# Designing a minibinder for a CheW-like domain

The target is a CheW-like domain-containing protein from Cyanobacteriota.

Target sequence: MATQALTPLTHSYLRFTLGTQPALLPTRQVQEAIATPAARITPMPNMPPALLGLINRRSRVLWVVDLALLLGLPTAYPNSQQYNLVLMQLGTVALGLRVSQIDGILSLSPQHMQPAPTHVPPGLVPFLRGCVLQEGEVLLGLDGEALLRAPAMQAI

Starting binder sequence: MKKLKKIIIKFLKAVLKYLKSLPDDGDQEEVQKFIDKEYKKFLKKVAKLYGMSSEEIIKKRGDKSLSKLFRLFWFELQSDKSEFIKKQ

The two are predicted to dock like this:
């Protein structure tokens, strides 16, 4: 039998891409991942560039952020008129994350999440739980709580 | 700060109430007109508070100060006050 058993010691992550940089967010923090026209986002006046605007989704209004911009990574979007959004939620607080591409689900044991290497840009570190090395790639393990606080704290 | 907070909260509540009343595929051009109109009202109230023109408010206190306050108070309004910013 080749079925791999899931144990209490494995964690499930949504994998997505920010330009060329893969990243992970625990699936328990992801409400849904959607593609939506850019016009559904309502820009607000005088916001930092990373705060793209508000979206009304299922009678909830969320901020949408450009995650690459928030993290100081290069932006690259395959279609400027379409947003790929990861809608995250922790408790009653929610946030939409514009990403370049939604890649799928990845299951990892906790040991795979390692501290960020020393060459990771310092501005990125506050948003990381850690990094994962997999098949020659560094995957950013994102800290969902830090992401939820960022719209309130950015542009100090 | 208490007077400015009230003005900001009133603006954010108006925007939130309006957006929640719309269908998911509402007319975004009309939505933007509403937002712009409410923002102009907000700027006039702030200008009156500080004894300045709306243009001076934008230039001097601008997008940095106001956007920071909008962001801080957004979480206060987003329902049951998150554990992450309840005490901000």
């Amino acid at each position: 039998m080749a079925t791999q058993a899931l144990t209490p010691l494995t964690h499930s992550y949504l994998r997505f891409t920010l330009g060329t940089q893969p990243a992970l967010l625990p699936t328990r923090q992801v409400q849904e991942a959607i593609a939506t026209p850019a016009a559904r986002i309502t820009p607000m006046p005088n916001m930092p560039p990373a705060l793209l605007g508000l979206i009304n989704r299922r009678s909830r209004v969320l901020w949408v952020v450009d995650l690459a911009l928030l993290l100081g990574l290069p932006t690259a979007y395959p279609n400027s008129q379409q947003y790929n959004l990861v809608l995250m939620q922790l408790g009653t607080v929610a946030l939409g994350l514009r990403v370049s591409q939604i890649d799928g689900i990845l299951s990892l044991s906790p040991q795979h999440m390692q501290p960020a290497p020393t060459h990771v840009p310092p501005g990125l570190v506050p948003f990381l739980r850690g990094c994962v090395l997999q098949e020659g790639e560094v995957l950013l393990g994102l800290d969902g709580e830090a992401l939820l606080r960022a719209p309130a704290m950015q542009a100090i | 700060m208490k007077k400015l907070k009230k003005i900001i909260i009133k603006f954010l509540k108006a925007v939130l109430k309006y957006l929640k009343s719309l269908p998911d595929d509402g007319d975004q051009e009309e939505v933007q007109k509403f937002i712009d109109k409410e923002y102009k009202k907000f700027l006039k109230k702030v200008a009156k508070l500080y004894g300045m023109s709306s243009e001076e408010i934008i230039k001097k206190r601008g997008d940095k100060s106001l956007s920071k306050l909008f962001r801080l108070f957004w979480f206060e309004l987003q329902s049951d006050k998150s554990e992450f910013i309840k005490k901000q």

All structures here are computed, so every effect on binding is a prediction rather than a measurement.

## The first helix, adjoining loop and fourth helix

The first candidate combines Lys20→Leu, Asp25→Ser and Gln32→Thr, and predicted binding is essentially unchanged. In the binder's first helix, Leu20 keeps lysine's contact with target Val61 and adds Ser59. Loop position 25 still only grazes target Arg40, while position 32 loses its faint contacts. The starting design stays.

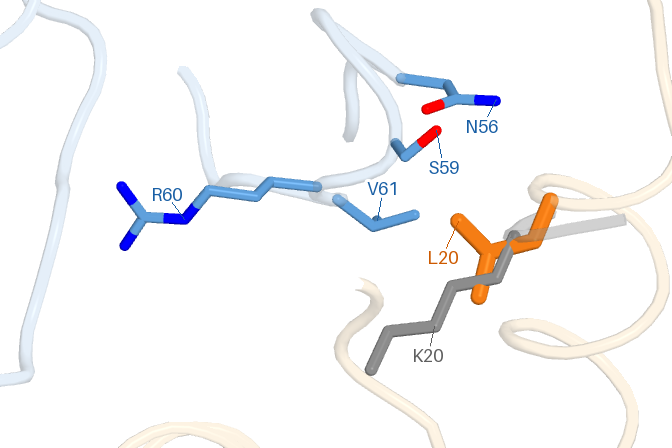
Lys20→Leu near target Ser59 and Val61, with the old side chain gray, the new one orange and target residues blue. Here and below, any dashes link polar atoms that lie close in one sampled model; a bond that most other predictions lack is treated as absent in the text.

Asp24→Glu, Trp74→Val and Phe75→Ile together also rank about level with the start. The longer Glu24 forms a salt bridge with target Arg40. In the fourth helix, Val74 keeps target Trp63 and reaches Pro151 but gives up Leu54 and Val61, while Ile75 retains only Ala152. The binder shifts, and gains may offset losses. These mutations are set aside.

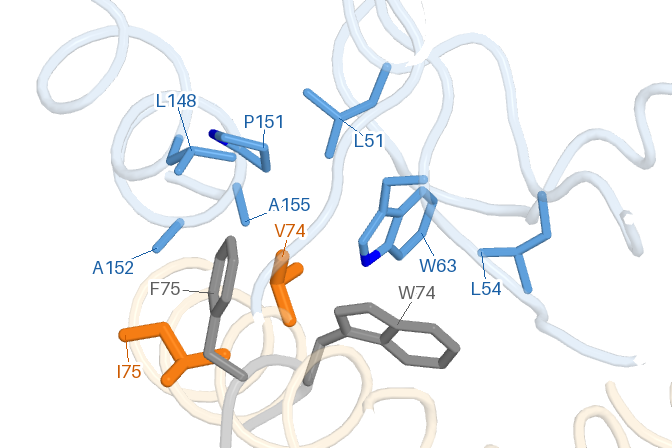
Trp74→Val and Phe75→Ile near target Leu54, Trp63, Pro151 and Ala152.

With Gly26→Ala and Phe75→Ile, the binder is predicted to bind more tightly. Loop position 26 has no steady target contact in either form. Phe75 lay against target Val93, Pro151 and Ala152, whereas Ile75 only brushes Val93, Leu148 and Ala152. Binder Leu19 gains target Thr42. Alanine may stiffen the loop, or isoleucine may ease the fit, but neither is tested alone. This becomes the best design so far.

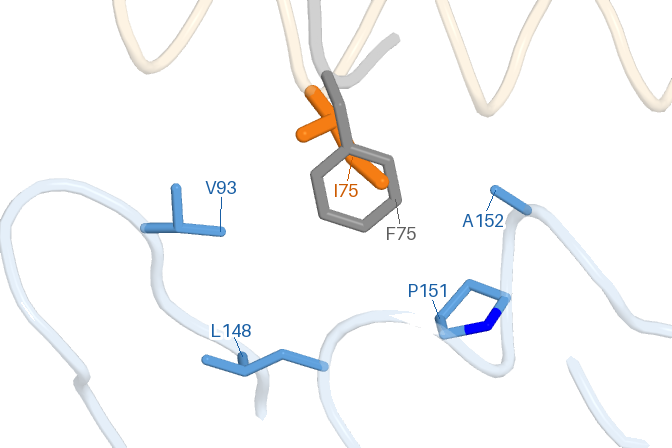
Phe75→Ile beside target Val93, Leu148, Pro151 and Ala152.

Adding Gln28→Ser, Lys60→Ser and Trp74→Val makes predicted binding much stronger. Ser28, in the second helix, loosens a contact with target Ala39, and position 60, in the third, remains off the interface. Val74 rests on target Trp63 without tryptophan's reach to Leu54 and Val61. Lost contacts do not explain the gain. A compact side chain may seat the helix better, although Val74 brought no net benefit with its earlier partners. All three mutations are carried forward.

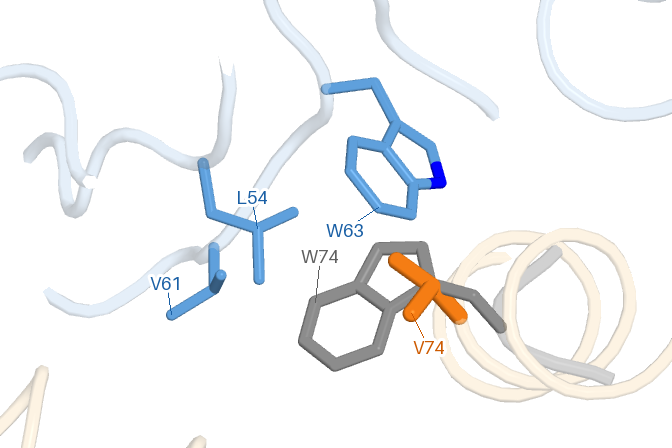
Trp74→Val beside target Leu54, Val61 and Trp63.

## The contacts around target Arg40, Pro43 and Val61

A candidate carrying Asp24→Glu, Asp25→Ser and Phe73→Lys ranks far lower than the best design so far and is dropped. Its position on the target is uncertain. Beforehand, binder Asp24 holds target Arg40 through a salt bridge and a backbone hydrogen bond, while positions 25 and 73 make no steady contact. A charge replacing Phe73 might disturb the binder's own packing.

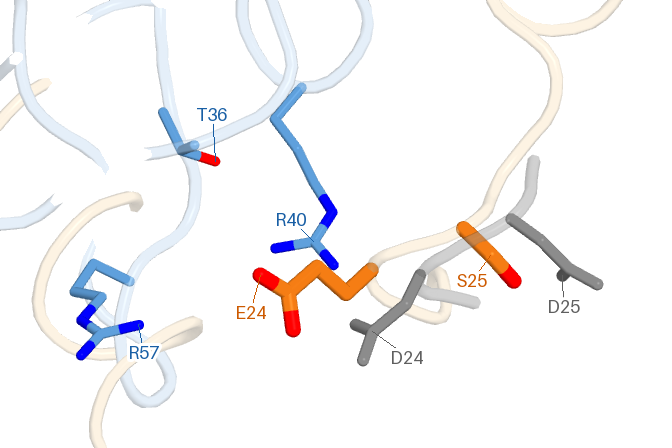
Asp24→Glu and Asp25→Ser near target Arg40, with the variant laid onto the earlier pose.

Predicted binding is much weaker with Lys20→Leu, Asp24→Glu and Gln32→Thr, so none is kept. Leu20 again adds target Ser59. Glu24 preserves the salt bridge to target Arg40 but loses the backbone hydrogen bond, and Thr32 no longer grazes target Pro43. Binder Arg71 also loses its hydrogen bond to the backbone of target Pro151. Each mutation appeared earlier in a neutral combination, so the cost may depend on context.

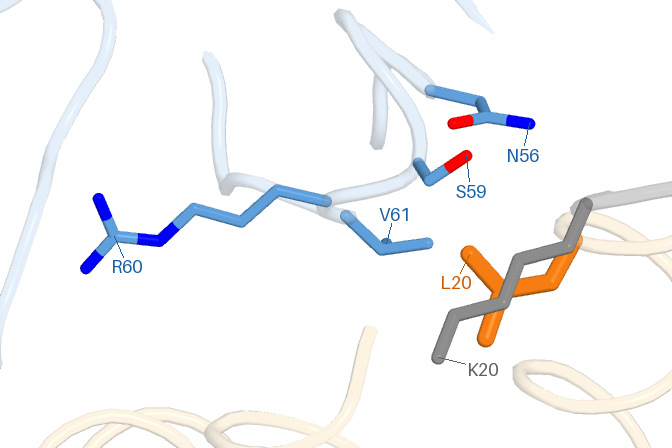
Lys20→Leu beside target Asn56, Ser59, Arg60 and Val61.

Gln32→Leu with Asp36→Trp is predicted to bind far worse and is discarded. The original polar residues, both in the second helix, lightly touch target Pro43 and Pro45, respectively. Larger hydrophobic surfaces could in principle cover those prolines, but the model cannot place this binder reliably, leaving the cause open.

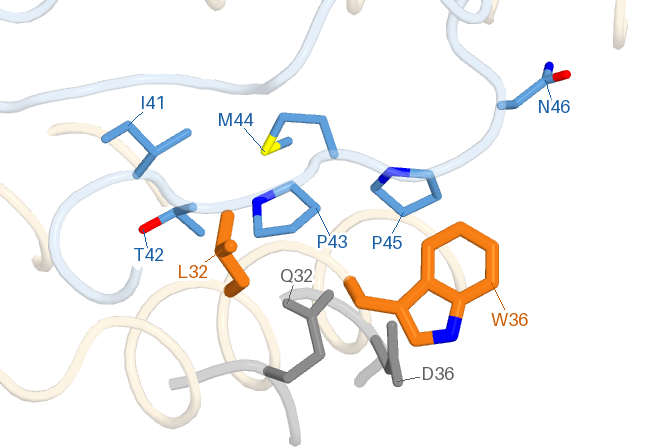
Gln32→Leu and Asp36→Trp near target Pro43 and Pro45, with the variant laid onto the earlier pose.

Pairing just Lys20→Leu and Asp24→Glu reduces predicted binding, and the pair is not retained. Leu20 touches target Ser59 and Val61 as before. This time Glu24 keeps the backbone hydrogen bond to target Arg40 and loses the salt bridge, suggesting that the shorter aspartate better maintains both in this pose. The penalty is milder than when Thr32 is also present.

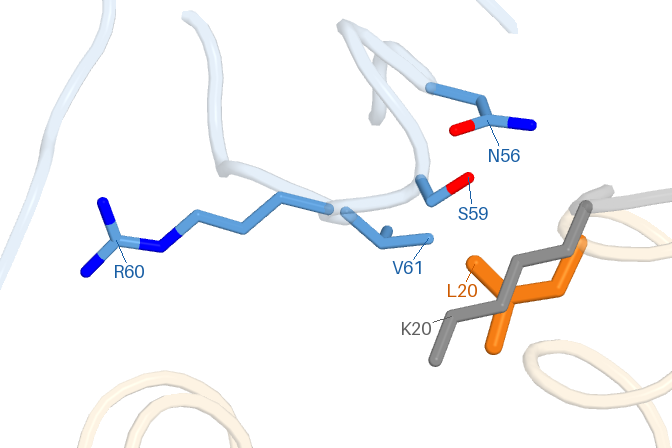
Lys20→Leu with target Ser59 and Val61 nearby.

The combination of Lys20→Leu and Ser79→Ala ranks far lower and is rejected. Leu20 makes its usual additional contact with target Ser59. In the fourth helix, position 79 loses the hydrogen bond from its backbone to target Thr92 and only skims Thr92 and Val93. Alanine has the same backbone groups, so any effect on that bond is probably indirect.

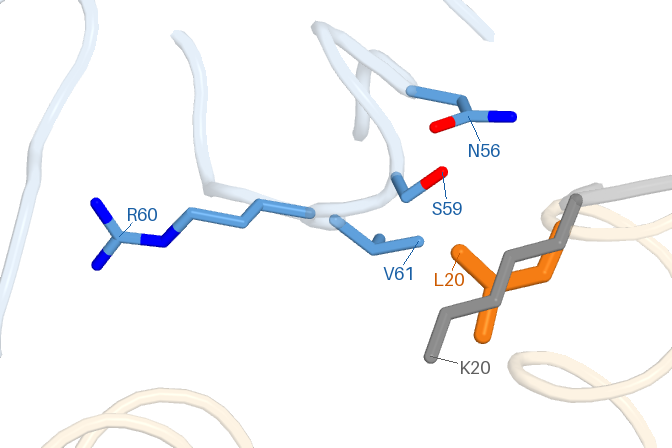
Lys20→Leu against the target segment containing Asn56, Ser59 and Val61.

## The ridge from target Thr42 to Asn46

With Ile35→Val and Asp63→Leu, the binder is predicted to bind more weakly, and the best design so far stands. Ile35, in the second helix, spans target Thr42, Met44 and Pro45, but valine, one carbon smaller, reaches only Met44. Leu63, in the fourth helix, keeps its backbone hydrogen bond to target Asn46 and adds packing there. Reduced coverage of the ridge is a plausible cost.

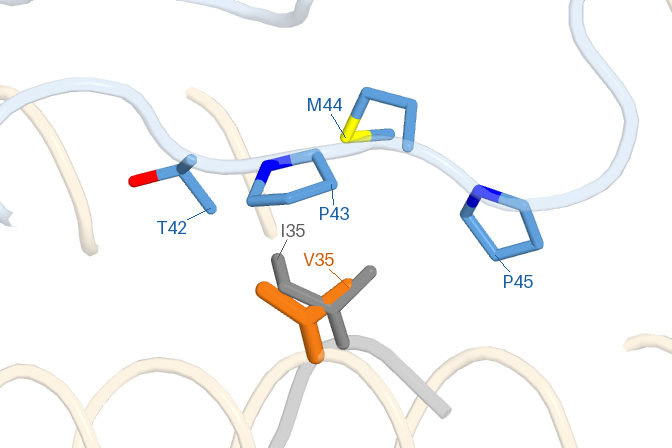
Ile35→Val beside target Thr42, Met44 and Pro45.

Gln32→Thr, Ile35→Val and Ser79→Ala greatly reduce predicted binding and are not adopted. Thr32 grazes target Pro43 much as glutamine does. Val35 holds target Met44 and Pro45 but again misses Thr42, and Ala79 loses the bond to target Thr92. Small losses at separate sites may add up.

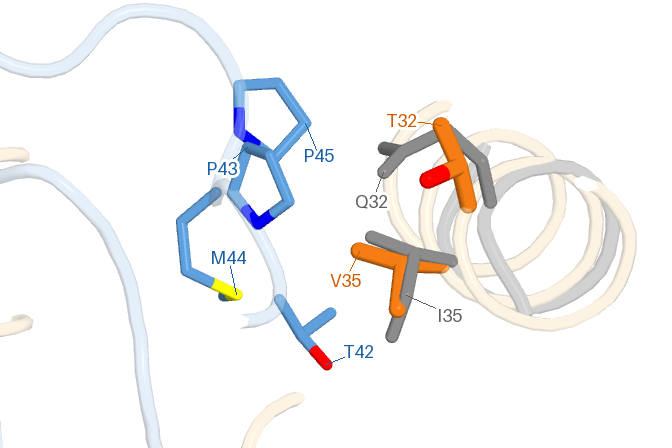
Ile35→Val and Gln32→Thr along target Thr42, Pro43, Met44 and Pro45.

For Val31→Ser, Asp63→Leu and Ser79→Ala, predicted binding is much weaker, and the candidate is dropped. Ser31 gives up a light touch on target Thr42. Leu63 lies against target Asn46 without the backbone hydrogen bond, and binder Arg71 stops packing against target Pro151. Ala79 keeps its bond to target Thr92 here, so breaking that bond cannot explain every result involving alanine.

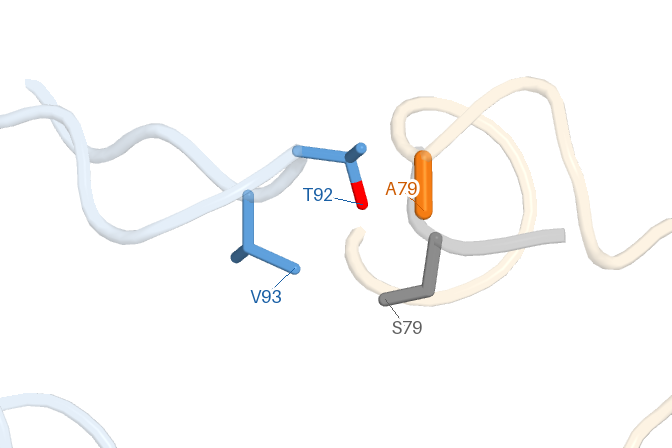
Ser79→Ala beside target Thr92 and Val93.

## The hydrophobic surface around target Met44 and Trp63

Leu19→Ser, Phe70→Val and Val74→Ile together rank far lower and are left behind. No dependable pose emerges. In the best design so far, binder Leu19 covers target Thr42 and Leu54, Phe70 bridges target Met44, Met47 and Trp63, and Val74 meets Trp63. Shrinking positions 19 and 70 probably removes more hydrophobic packing than a slightly larger residue at 74 can replace.

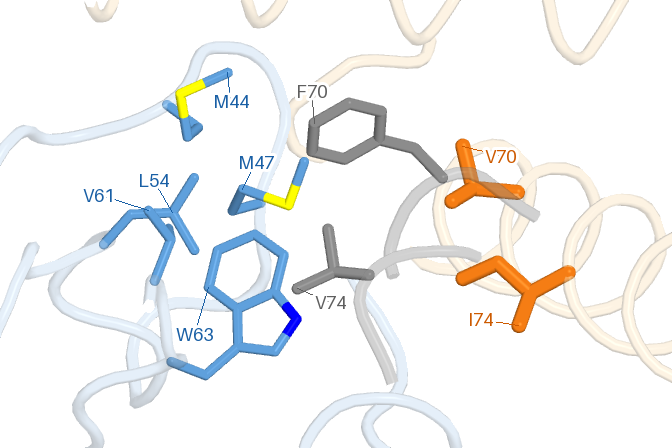
Phe70→Val and Val74→Ile near target Met44, Met47 and Trp63, with the variant laid onto the earlier pose.

A candidate with Gln32→Met, Phe70→Trp and Ser79→Asn is predicted to bind far worse and is not kept. Its placement is also unresolved. Tryptophan may be too bulky for phenylalanine's site among target Met44, Met47 and Trp63, though the mutations beside target Pro43 and Thr92 could contribute too.

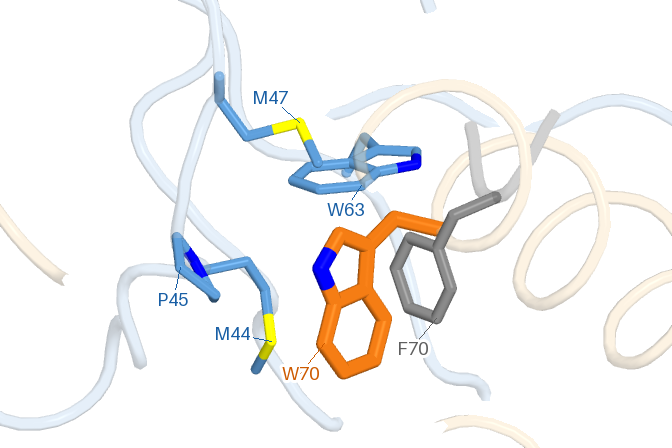
Phe70→Trp near target Met44, Met47 and Trp63, with the variant laid onto the earlier pose.

Predicted binding is sharply reduced by Asp63→Ser, Leu72→Trp and Val74→Ala, which are discarded. Ser63 adds a hydrogen bond to target Asn46, Trp72 trades target Ala152 for Ala155, and Ala74 still touches target Trp63. However, binder Phe70 and Arg71 both lose Trp63, and Arg71 loses its bond to the backbone of target Pro151. The fourth helix appears less well seated despite the added polar contact.

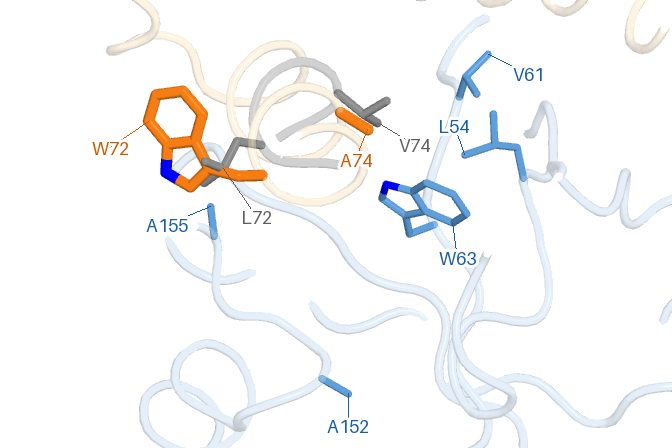
Val74→Ala and Leu72→Trp near target Trp63, Ala152 and Ala155.

With Phe11→Trp, Leu16→His and Ile75→Leu, the binder is predicted to bind much more weakly, and the mutations are rejected. In the first helix, Trp11 and His16 keep their respective partners, target Met44 and Val61. Leu75 leaves the patch around target Val93 and Pro151 and only brushes Met153. The binder shifts, separating its Phe70 from target Met44 and its Arg71 from target Met47. Altered side-chain shapes may be displacing these neighbors.

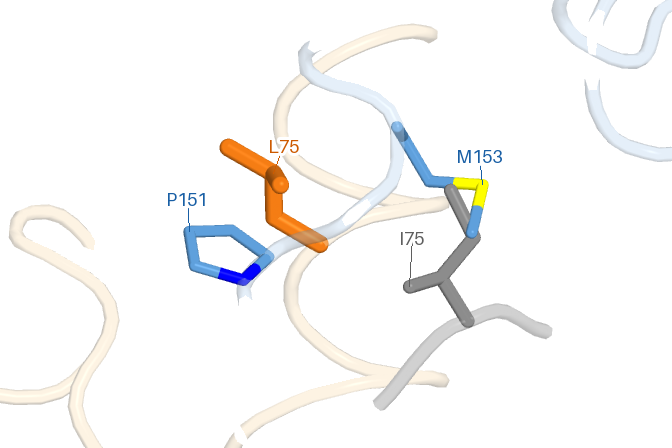
Ile75→Leu near target Pro151 and Met153, with the old binder laid onto the new pose.

## The whole interface

The best design overall carries Gly26→Ala, Gln28→Ser, Lys60→Ser, Trp74→Val and Phe75→Ile. It is predicted to bind far better than the start, with a confidently modeled interface.

Final binder sequence: MKKLKKIIIKFLKAVLKYLKSLPDDADSEEVQKFIDKEYKKFLKKVAKLYGMSSEEIIKSRGDKSLSKLFRLFVIELQSDKSEFIKKQ

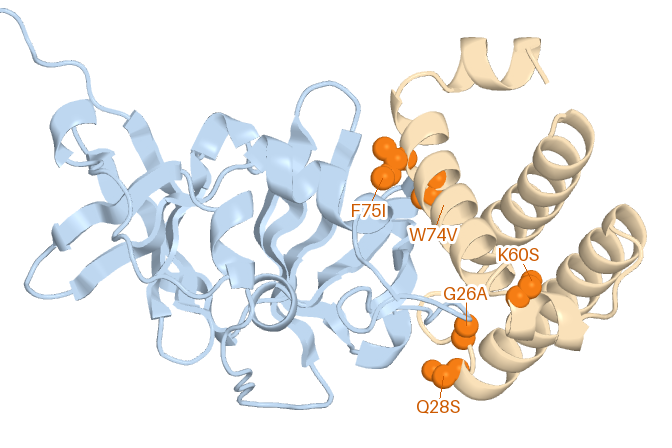
The final complex, with the target pale blue, the binder pale orange and side chains that differ from the start shown as orange spheres.

The predictions favor hydrophobic coverage of the target's Thr42–Met47 stretch and its Leu54, Val61 and Trp63 surface. Binder Phe11, Val15, Leu16, Leu19, Ile35 and Phe70 supply it, with compact, branched residues at 74 and 75.

Polar contacts border this core. Binder Asp24 pairs with target Arg40, and Asp63 and Ser67 hydrogen-bond to target Asn46. Binder Arg71 packs across target Met47, Leu51 and Trp63 while bonding to the backbones of Pro151 and Gln154. Binder Gln78 bonds to the backbones of target Val61 and Ala94, and Ser79 to target Thr92.

Since the mutations come in groups, advice on single positions is tentative. The predictions favor keeping these side chains and disfavor combinations that shrink binder positions 19 or 35, resize Phe70, replace Ser79, or put tryptophan at 11, 36 or 72. Added contacts, such as those of Leu20, bring no predicted gain in the combinations tried.